Student: The starting design is a nanobody against a pentapeptide repeat protein from Chlorogloeopsis fritschii.

The nanobody's sequence is: QVQLQESGGGLVQAGGSLRLSCTYSGQISSIKEMGWFRQAPGKERETVATIFFISGTIQYADAVKGRFTISRDNAKDTVYLEMNSLKPEDTAVYYCASDDRWSPDVEYFNWGQGTQVTVSS

The target's sequence, possibly one domain of the protein, is: MIEGILEGCNMEGASLRNAGLGDSTIGDTNLRNANLEGCSGEISMINVELTGAVGFRPSIVFAGYRKLTLPDGRFIADWQTEEI

The predicted pose of the binder on its target:
């Protein structure tokens, strides 16, 4: 079970497979090409790079997000309202 | 608690330049992100530029890309906004703000008092 705050991390290519994320917050973190398959939890992501990540589901960020780069490379800025 | 103080506003002709400064003090080790915002009369406040303190990641509003530059000088505890090629549409009160937590909303915790920028044609 991973809980708390992850900030300023370079986790490119990291495996978070089947991780329990709880109510964690991820900020200013590179998750490019990371594996999120099977993750549980509802977390916040602020300035997180997910390009190429696998297993990302929109429900993972149900607690909120902004300045998020999605797995397909789309970037959602503060002044944008877009569905993920 | 973080305290913010803006300076550098003024009156400038279209096409001109200004540099705004925001000096931060207090519990500054907690700052995650700072930004410049502006509000023109009769309009809602809007994001201009932001900078994340750990990675240095910067984002600009579309209306100012290529004309404005946000930067940080850690030695002086100051964030700057260099504004070039100014237009009358840039006329507004400019605020700096900081967020000392990872907030998913665009609602910053600390705000400066604002500095007026007026661009004449």
């Amino acid at each position: 079970m991973i809980e708390g705050i992850l900030e300023g991390c370079n986790m490119e290519g990291a495996s978070l497979r089947n991780a329990g994320l709880g109510d964690s917050t991820i900020g200013d973190t590179n998750l490019r090409n990371a594996n999120l398959e099977g993750c549980s939890g509802e977390i916040s992501m602020i300035n997180v790079e997910l390009t190429g990540a696998v297993g990302f589901r929109p429900s993972i960020v149900f607690a909120g997000y902004r300045k998020l780069t999605l797995p397909d490379g789309r970037f959602i800025a503060d002044w944008q309202t877009e569905e993920i | 608690q973080v305290q913010l103080q803006e300076s550098g506003g003024g009156l400038v002709q279209a096409g001109g330049s200004l540099r705004l400064s925001c000096t931060y003090s207090g519990q500054i080790s907690s700052i995650k992100e700072m930004g410049w915002f502006r509000q023109a009369p009769g309009k809602e406040r809007e994001t201009v530029a932001t900078i994340f303190f750990i990675s240095g990641t910067i984002q600009y509003a579309d209306a100012v890309k290529g004309r404005f530059t946000i930067s940080r000088d850690n030695a002086k505890d100051t964030v700057y906004l260099e504004m070039n090629s100014l237009k009358p549409e840039d006329t507004a009160v400019y605020y700096c703000a900081s967020d000392d937590r990872w907030s998913p909303d665009v609602e910053y915790f600390n705000w400066g008092q604002g500095t007026q920028v007026t661009v004449s044609s």

How does the nanobody sit?

Tutor: The structures are computed rather than measured, so every effect on binding is a prediction. Numbering runs sequentially along each chain, not by an antibody scheme.

In CDR1, Lys32 forms a salt bridge with target Glu7, and Glu33 pairs with target Arg66 and Lys67. In CDR2, Phe52 rests against target Asp28, Ile46, Asn47 and Lys67. From CDR3, Trp102 covers target Ile5, Glu7, Thr25, Gly27, Asp28 and Ile46, while Asp99 pairs with target Arg66. The framework touches target Trp79. This design is our first baseline.

Student: What does the binder variant E33Y/S103P/P104L do?

Tutor: It is predicted to be strongly deleterious, with no reliable pose. Tyr33 lacks the charge that pairs with target Arg66 and Lys67, and proline may disturb the backbone hydrogen bond from binder position 103 to that arginine. Either could matter, but neither is separated from P104L.

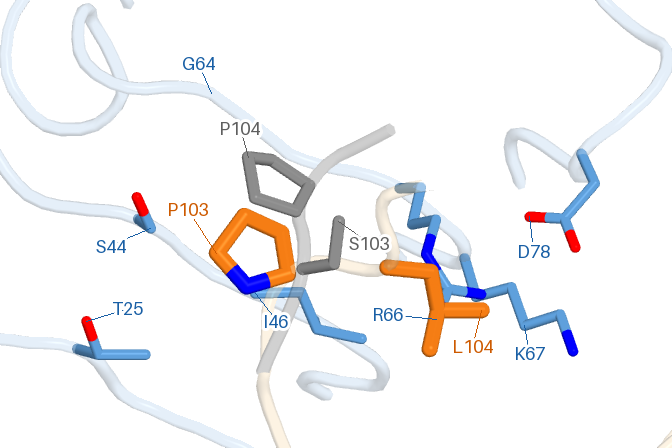
P104L and S103P overlaid on the baseline pose near target Ile46, Gly64 and Arg66, with old side chains gray, new ones orange and target residues blue. Here and below, any dashes link polar atoms that lie close in one sampled model; the discussion ignores those that don't recur across predictions.

Student: What about F52Y/V106P/Y108R?

Tutor: That variant is predicted to be neutral, so the baseline stays. Tyr52 hydrogen-bonds to target Lys67 but leaves Ile46, Pro106 touches target Arg66 instead of Asp78, and Arg108 makes no lasting contact. Binder Glu33 loses its bridge to Lys67, so gains and losses may cancel.

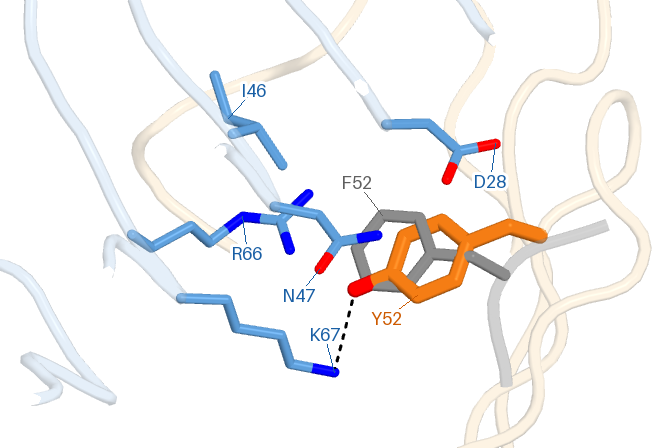
F52Y beside target Asp28, Ile46, Asn47 and Lys67.

Student: And E33M/I54T/T57I?

Tutor: The prediction is strongly deleterious, and the binder's placement is uncertain. Methionine cannot make Glu33's salt bridges. Threonine also offers less hydrophobic surface where Ile54 meets target Glu7 and Gly8, and Ile57 removes a hydroxyl beside target Asn47.

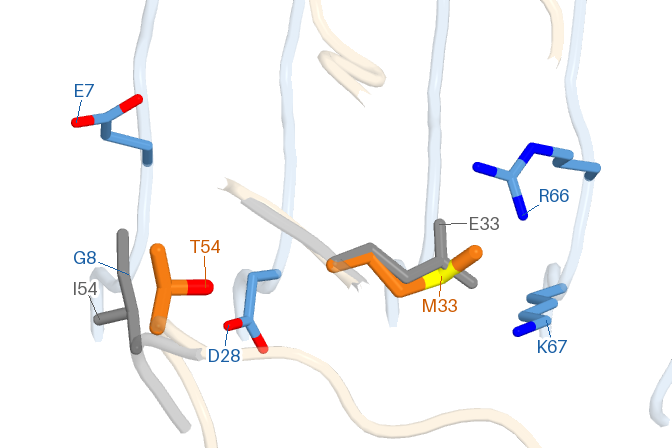
I54T and E33M on the baseline pose, with target Glu7, Gly8, Arg66 and Lys67.

Student: How does E33I/D99E/Y108K fare?

Tutor: It too is predicted to be strongly deleterious, yielding no trustworthy complex. Both binder acids that pair with target Arg66 change: one becomes hydrophobic and the other longer. Lys108 adds positive charge nearby, so a poorer match to this basic patch is plausible.

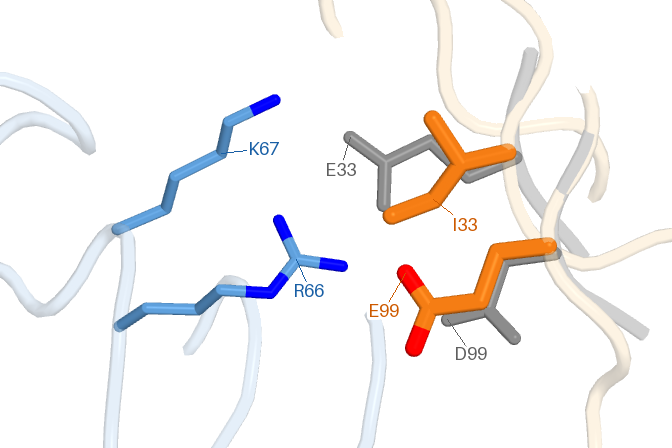
E33I and D99E on the baseline pose, beside target Arg66 and Lys67.

Student: What happens with K32L/I54L/S103Y?

Tutor: A strongly deleterious effect is predicted, without a clear binding mode. Leu32 cannot form the salt bridge to target Glu7, and Leu54 changes the branching beside that same residue. Tyr103 might also crowd the loop near target Arg66.

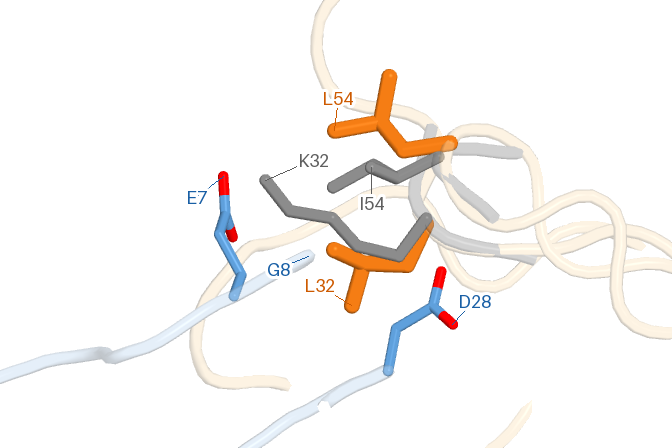
I54L and K32L on the baseline pose, near target Glu7, Gly8 and Asp28.

Student: And with F52Y/S103K/D105N?

Tutor: This is predicted to be strongly deleterious, and the new contacts are uncertain. F52Y also appears in the neutral variant, which directs suspicion toward the other mutations. Both make CDR3 more positive near target Arg66, possibly causing repulsion.

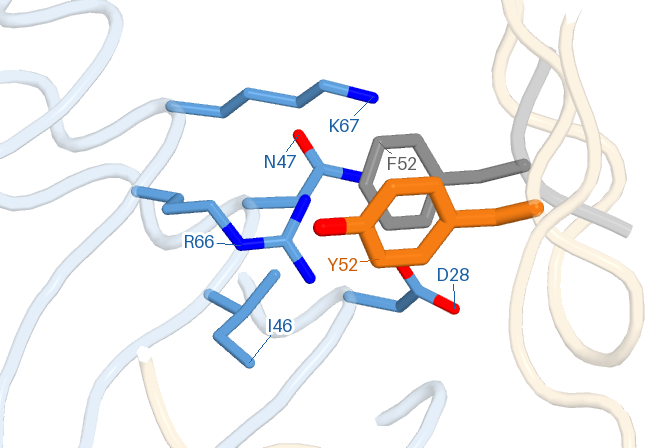
F52Y among target Asp28, Asn47, Arg66 and Lys67.

Student: What does F52E/S55R/D105E give?

Tutor: It gives a strongly deleterious prediction and no settled pose. Glu52 would put an acid beside target Asp28 in place of a ring. Arg55 replaces a small serine that hydrogen-bonds to that aspartate, and may be too long for the space.

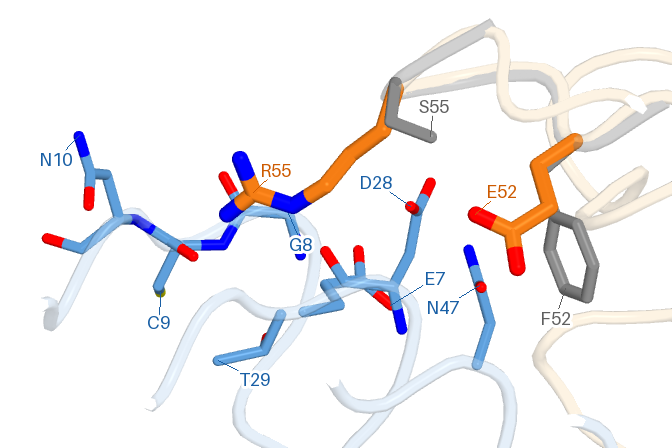
F52E and S55R on the baseline pose, near target Gly8, Asp28 and Asn47.

Student: How about T57F/W102Y/P104L?

Tutor: That is predicted to be beneficial and becomes the baseline. Tyr102 keeps tryptophan's contacts, including the hydrogen bond to target Glu7, and Phe57 still lies against target Asn47. Leu104 retains target Gly64 and Tyr65 while also reaching Ile46. Elsewhere, binder Phe109 gains contact with target Arg66, while binder Glu33 loses its bridge to Lys67. Extra hydrophobic packing may explain the gain, though no single mutation can take the credit.

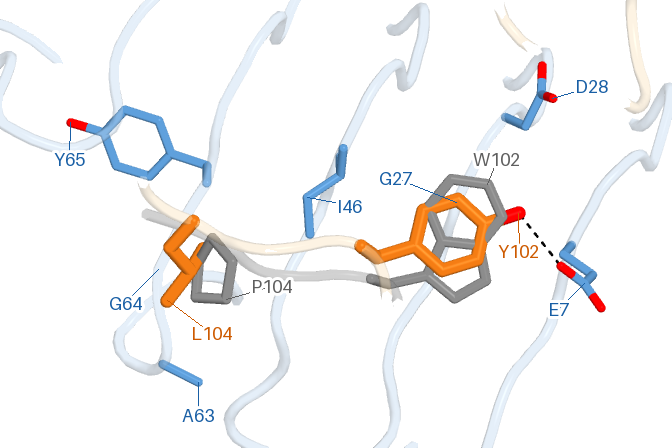
W102Y and P104L with target Glu7, Ile46, Gly64 and Tyr65.

Student: From that baseline, what does I28T/F52R/V106P do?

Tutor: It is predicted to be strongly deleterious, and the binder cannot be placed reliably. Binder Ile28 has no stable contact to lose. Replacing the Phe52 ring could cost packing, or proline could constrain CDR3 unfavorably, but the cause is unresolved.

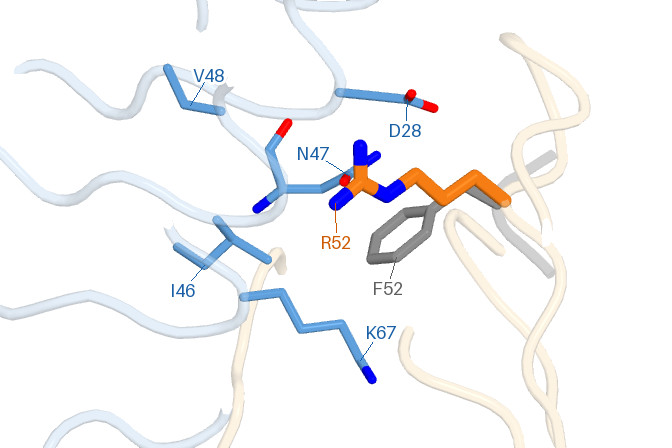
F52R on the baseline pose, near target Asp28, Ile46, Asn47 and Lys67.

Student: And K32R/F52R/S55T?

Tutor: Again the prediction is strongly deleterious, with no dependable structure. In principle Arg32 preserves the charge facing target Glu7, and Thr55 the hydroxyl facing target Asp28. F52R is the largest chemical change, but that does not establish it as the cause.

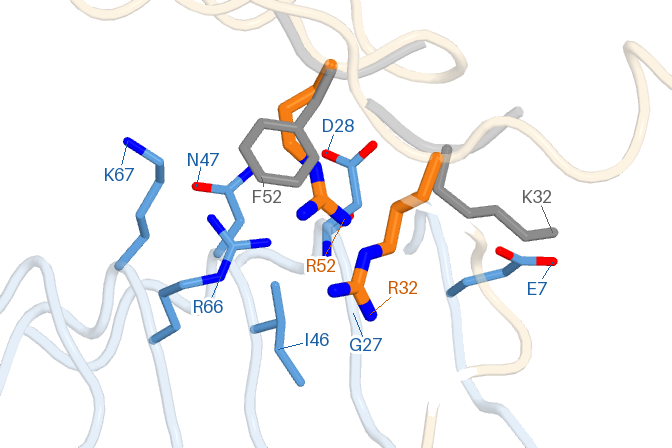
F52R and K32R on the baseline pose, with target Glu7, Asp28 and Lys67.

Student: What comes of F52N/S55R/F57T?

Tutor: This variant is predicted to be strongly deleterious, its pose undetermined. F57T merely restores a starting residue. Losing the ring at binder position 52 and crowding target Asp28 with Arg55 seem likelier explanations.

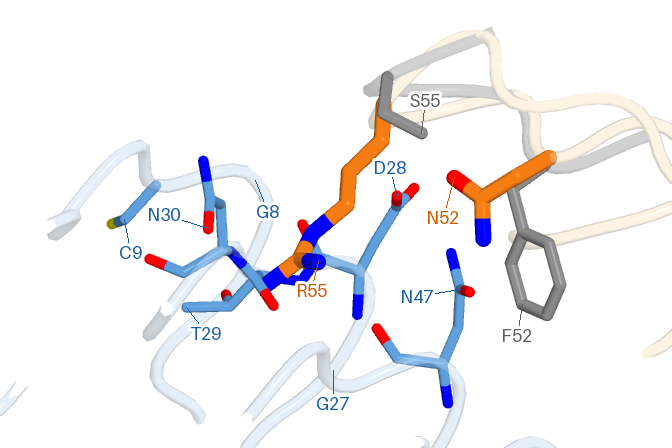
S55R and F52N on the baseline pose, around target Gly27, Asp28 and Asn47.

Student: What about K32R/I54K/Y102N?

Tutor: The set is predicted to be strongly deleterious, and no convincing complex emerges. Asn102 is probably too small to cover the target surface around Ile5, Thr25 and Ile46 as an aromatic ring does. Lys54 also puts a flexible, charged chain where isoleucine provides packing.

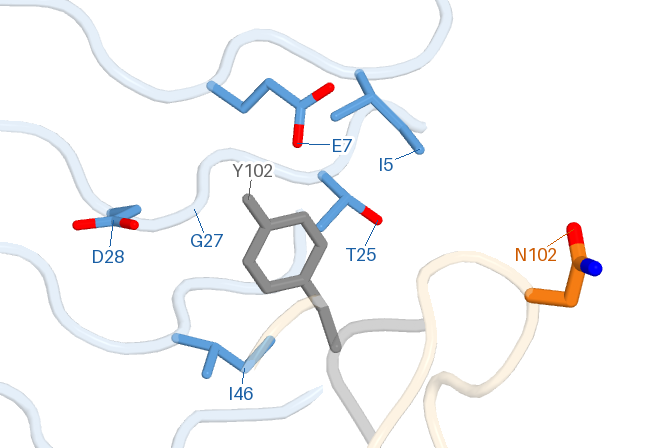
Y102N on the baseline pose, facing target Ile5, Glu7, Thr25 and Ile46.

Student: How does I54R/Y102W/L104P compare?

Tutor: It is predicted to be strongly deleterious, with an uncertain interface. Two mutations restore starting residues that are compatible with a defined pose. That points, by inference, to I54R, which replaces the compact side chain against target Glu7 and Gly8.

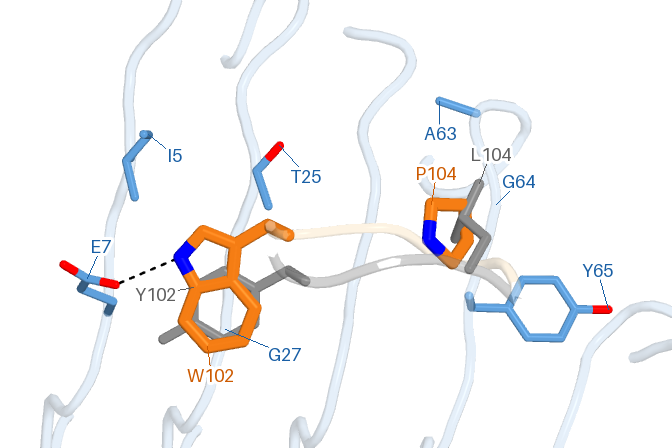
Y102W and L104P near target Ile5, Glu7, Gly64 and Tyr65.

Student: And F52Y/I54A/L104M?

Tutor: The predicted effect is strongly deleterious, leaving the placement unclear. Alanine removes most of Ile54's packing surface, and flexible methionine may fit target Ile46, Gly64 and Tyr65 less well than leucine does.

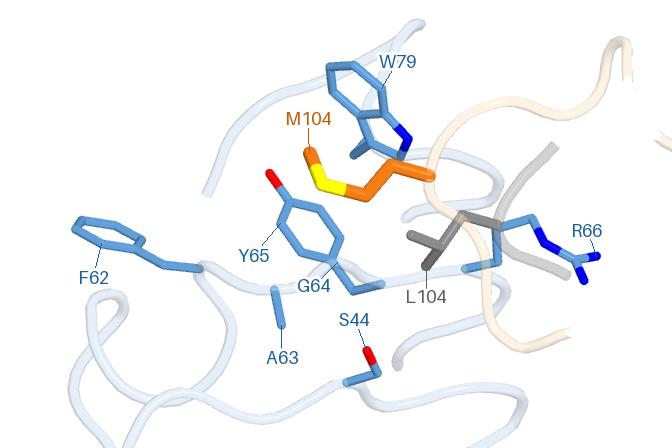
L104M beside target Ser44, Gly64 and Tyr65.

Student: What is the outcome for F52L/Q59Y/D105Q?

Tutor: Strongly deleterious is the prediction, with no pose to rely on. Binder Gln59 hydrogen-bonds to target Lys67 and touches Phe75, an arrangement that bulkier tyrosine may disrupt. Leu52 alters another neighbor of that lysine at the same time.

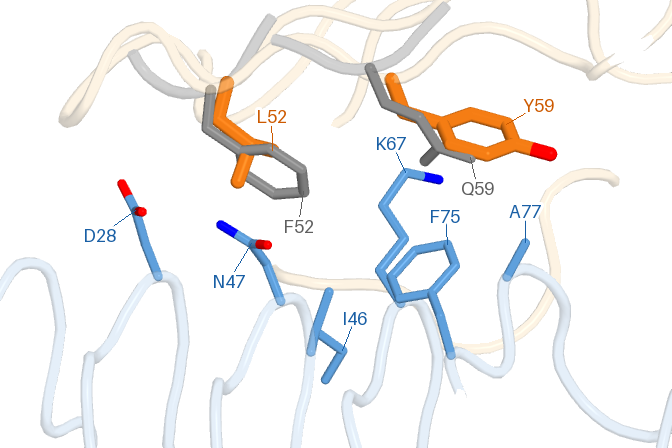
F52L and Q59Y with target Asp28, Lys67 and Phe75.

Student: And for F52H/I54M/F109L?

Tutor: It is predicted to be strongly deleterious, and its contacts cannot be read with confidence. Three packing residues change together, including Phe109 against target Arg66. Every variant so far that replaces Ile54 fares badly, even with hydrophobic substitutes, which suggests that its shape matters.

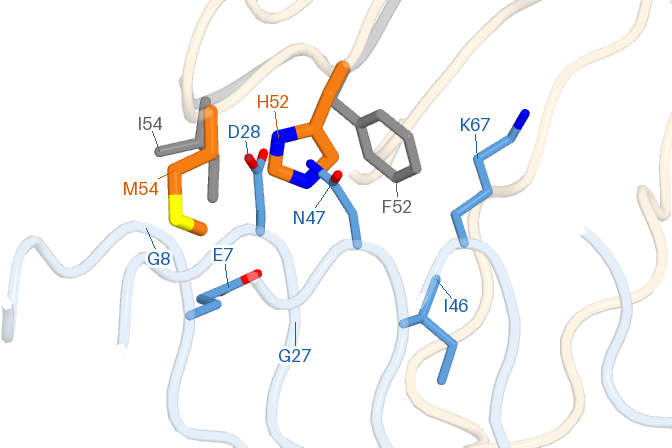
F52H and I54M on the baseline pose, near target Glu7, Gly8, Asp28 and Asn47.

Student: What does I28T/F52R/Y108D do?

Tutor: It is predicted to be beneficial, and all three mutations enter the baseline. Arg52 gives up packing against target Ile46 and Asn47 but forms a salt bridge with Asp28, despite lying near the target's positive Arg66. Binder Glu33 regains its bridge to target Lys67, while Ile54 and Ser55 lose their backbone hydrogen bonds to target Asp28. Binder Thr28 and Asp108 make no persistent contact.

Compare I28T/F52R/V106P, strongly deleterious in the predictions from the same baseline. The difference lies in keeping Val106, adding Asp108, or both. The acid might offset arginine's added charge, but direct contacts do not settle it.

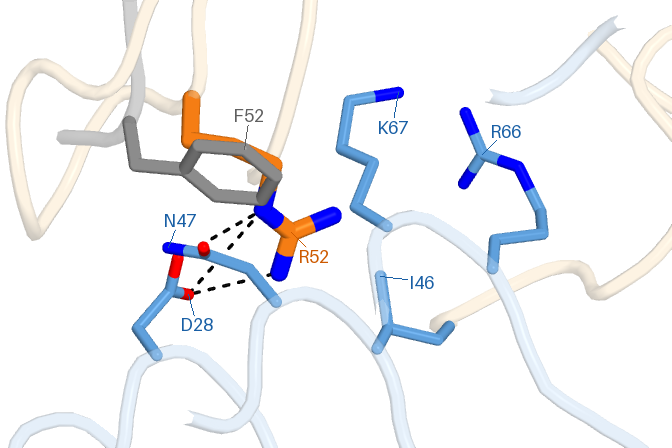
F52R among target Asp28, Asn47, Arg66 and Lys67.

Student: How about K32R/S55T/D105N?

Tutor: This variant is predicted to be beneficial and becomes the baseline. Arg32 keeps the salt bridge to target Glu7. Thr55 still touches target Asp28 and hydrogen-bonds to Asn47, though it lacks serine's hydrogen bond to Asp28. Asn105, like the aspartate before it, only grazes target Arg66.

Neighboring packing shifts, perhaps favorably: Arg52 trades packing on target Asp28 for Asn47 while keeping its salt bridge, Ile54 meets target Asp28, and Tyr102 meets target Gly27. The design now contains all of K32R/F52R/S55T, so that trio's effect appears to depend on the surrounding sequence.

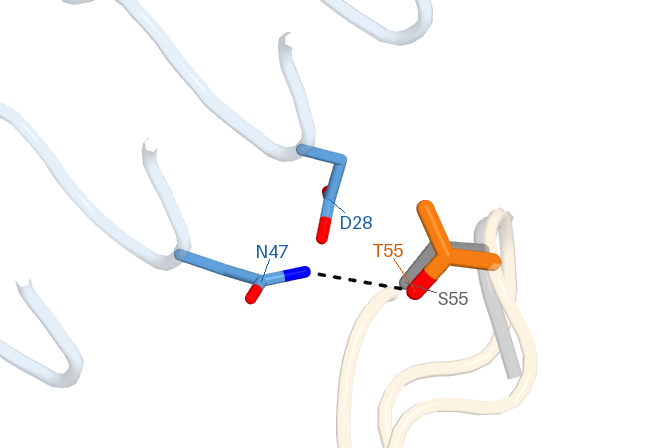
S55T beside target Asp28 and Asn47.

Student: Which design is best overall?

Tutor: This baseline, carrying I28T/K32R/F52R/S55T/T57F/W102Y/P104L/D105N/Y108D. Together the mutations are predicted to be strongly beneficial relative to the start, and the interface is modeled with confidence.

Its sequence is: QVQLQESGGGLVQAGGSLRLSCTYSGQTSSIREMGWFRQAPGKERETVATIRFITGFIQYADAVKGRFTISRDNAKDTVYLEMNSLKPEDTAVYYCASDDRYSLNVEDFNWGQGTQVTVSS

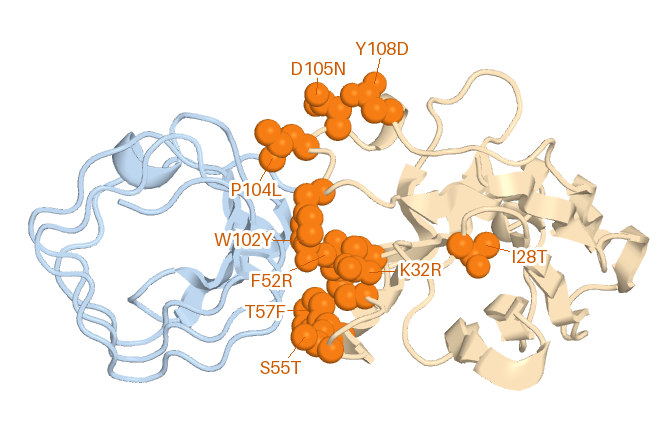
The whole final complex, with the target pale blue, the binder pale orange and side chains that differ from the start as orange spheres.

Student: So what does this target want from a binder?

Tutor: The predictions favor matched charges: lysine or arginine at binder position 32 for target Glu7, and glutamate at 33 for target Arg66 and Lys67. Position 52 can pack with an aromatic ring or, in a suitable background, use arginine to pair with target Asp28.

For packing, they favor an aromatic hydrogen-bond donor at 102 over target Ile5, Glu7 and Ile46, leucine at 104 against target Ile46, Gly64 and Tyr65, and isoleucine at 54 beside target Glu7. A small hydroxyl side chain at 55 suits target Asp28 and Asn47, while binder Phe57 and Gln59 extend the interface toward target Phe75.

They disfavor variants that replace binder Glu33, Ile54 or Ser103, put arginine at 55, or shrink 102 to asparagine. Because the mutations come in groups, each preference is an inference, and a residue disfavored in one combination may still suit another.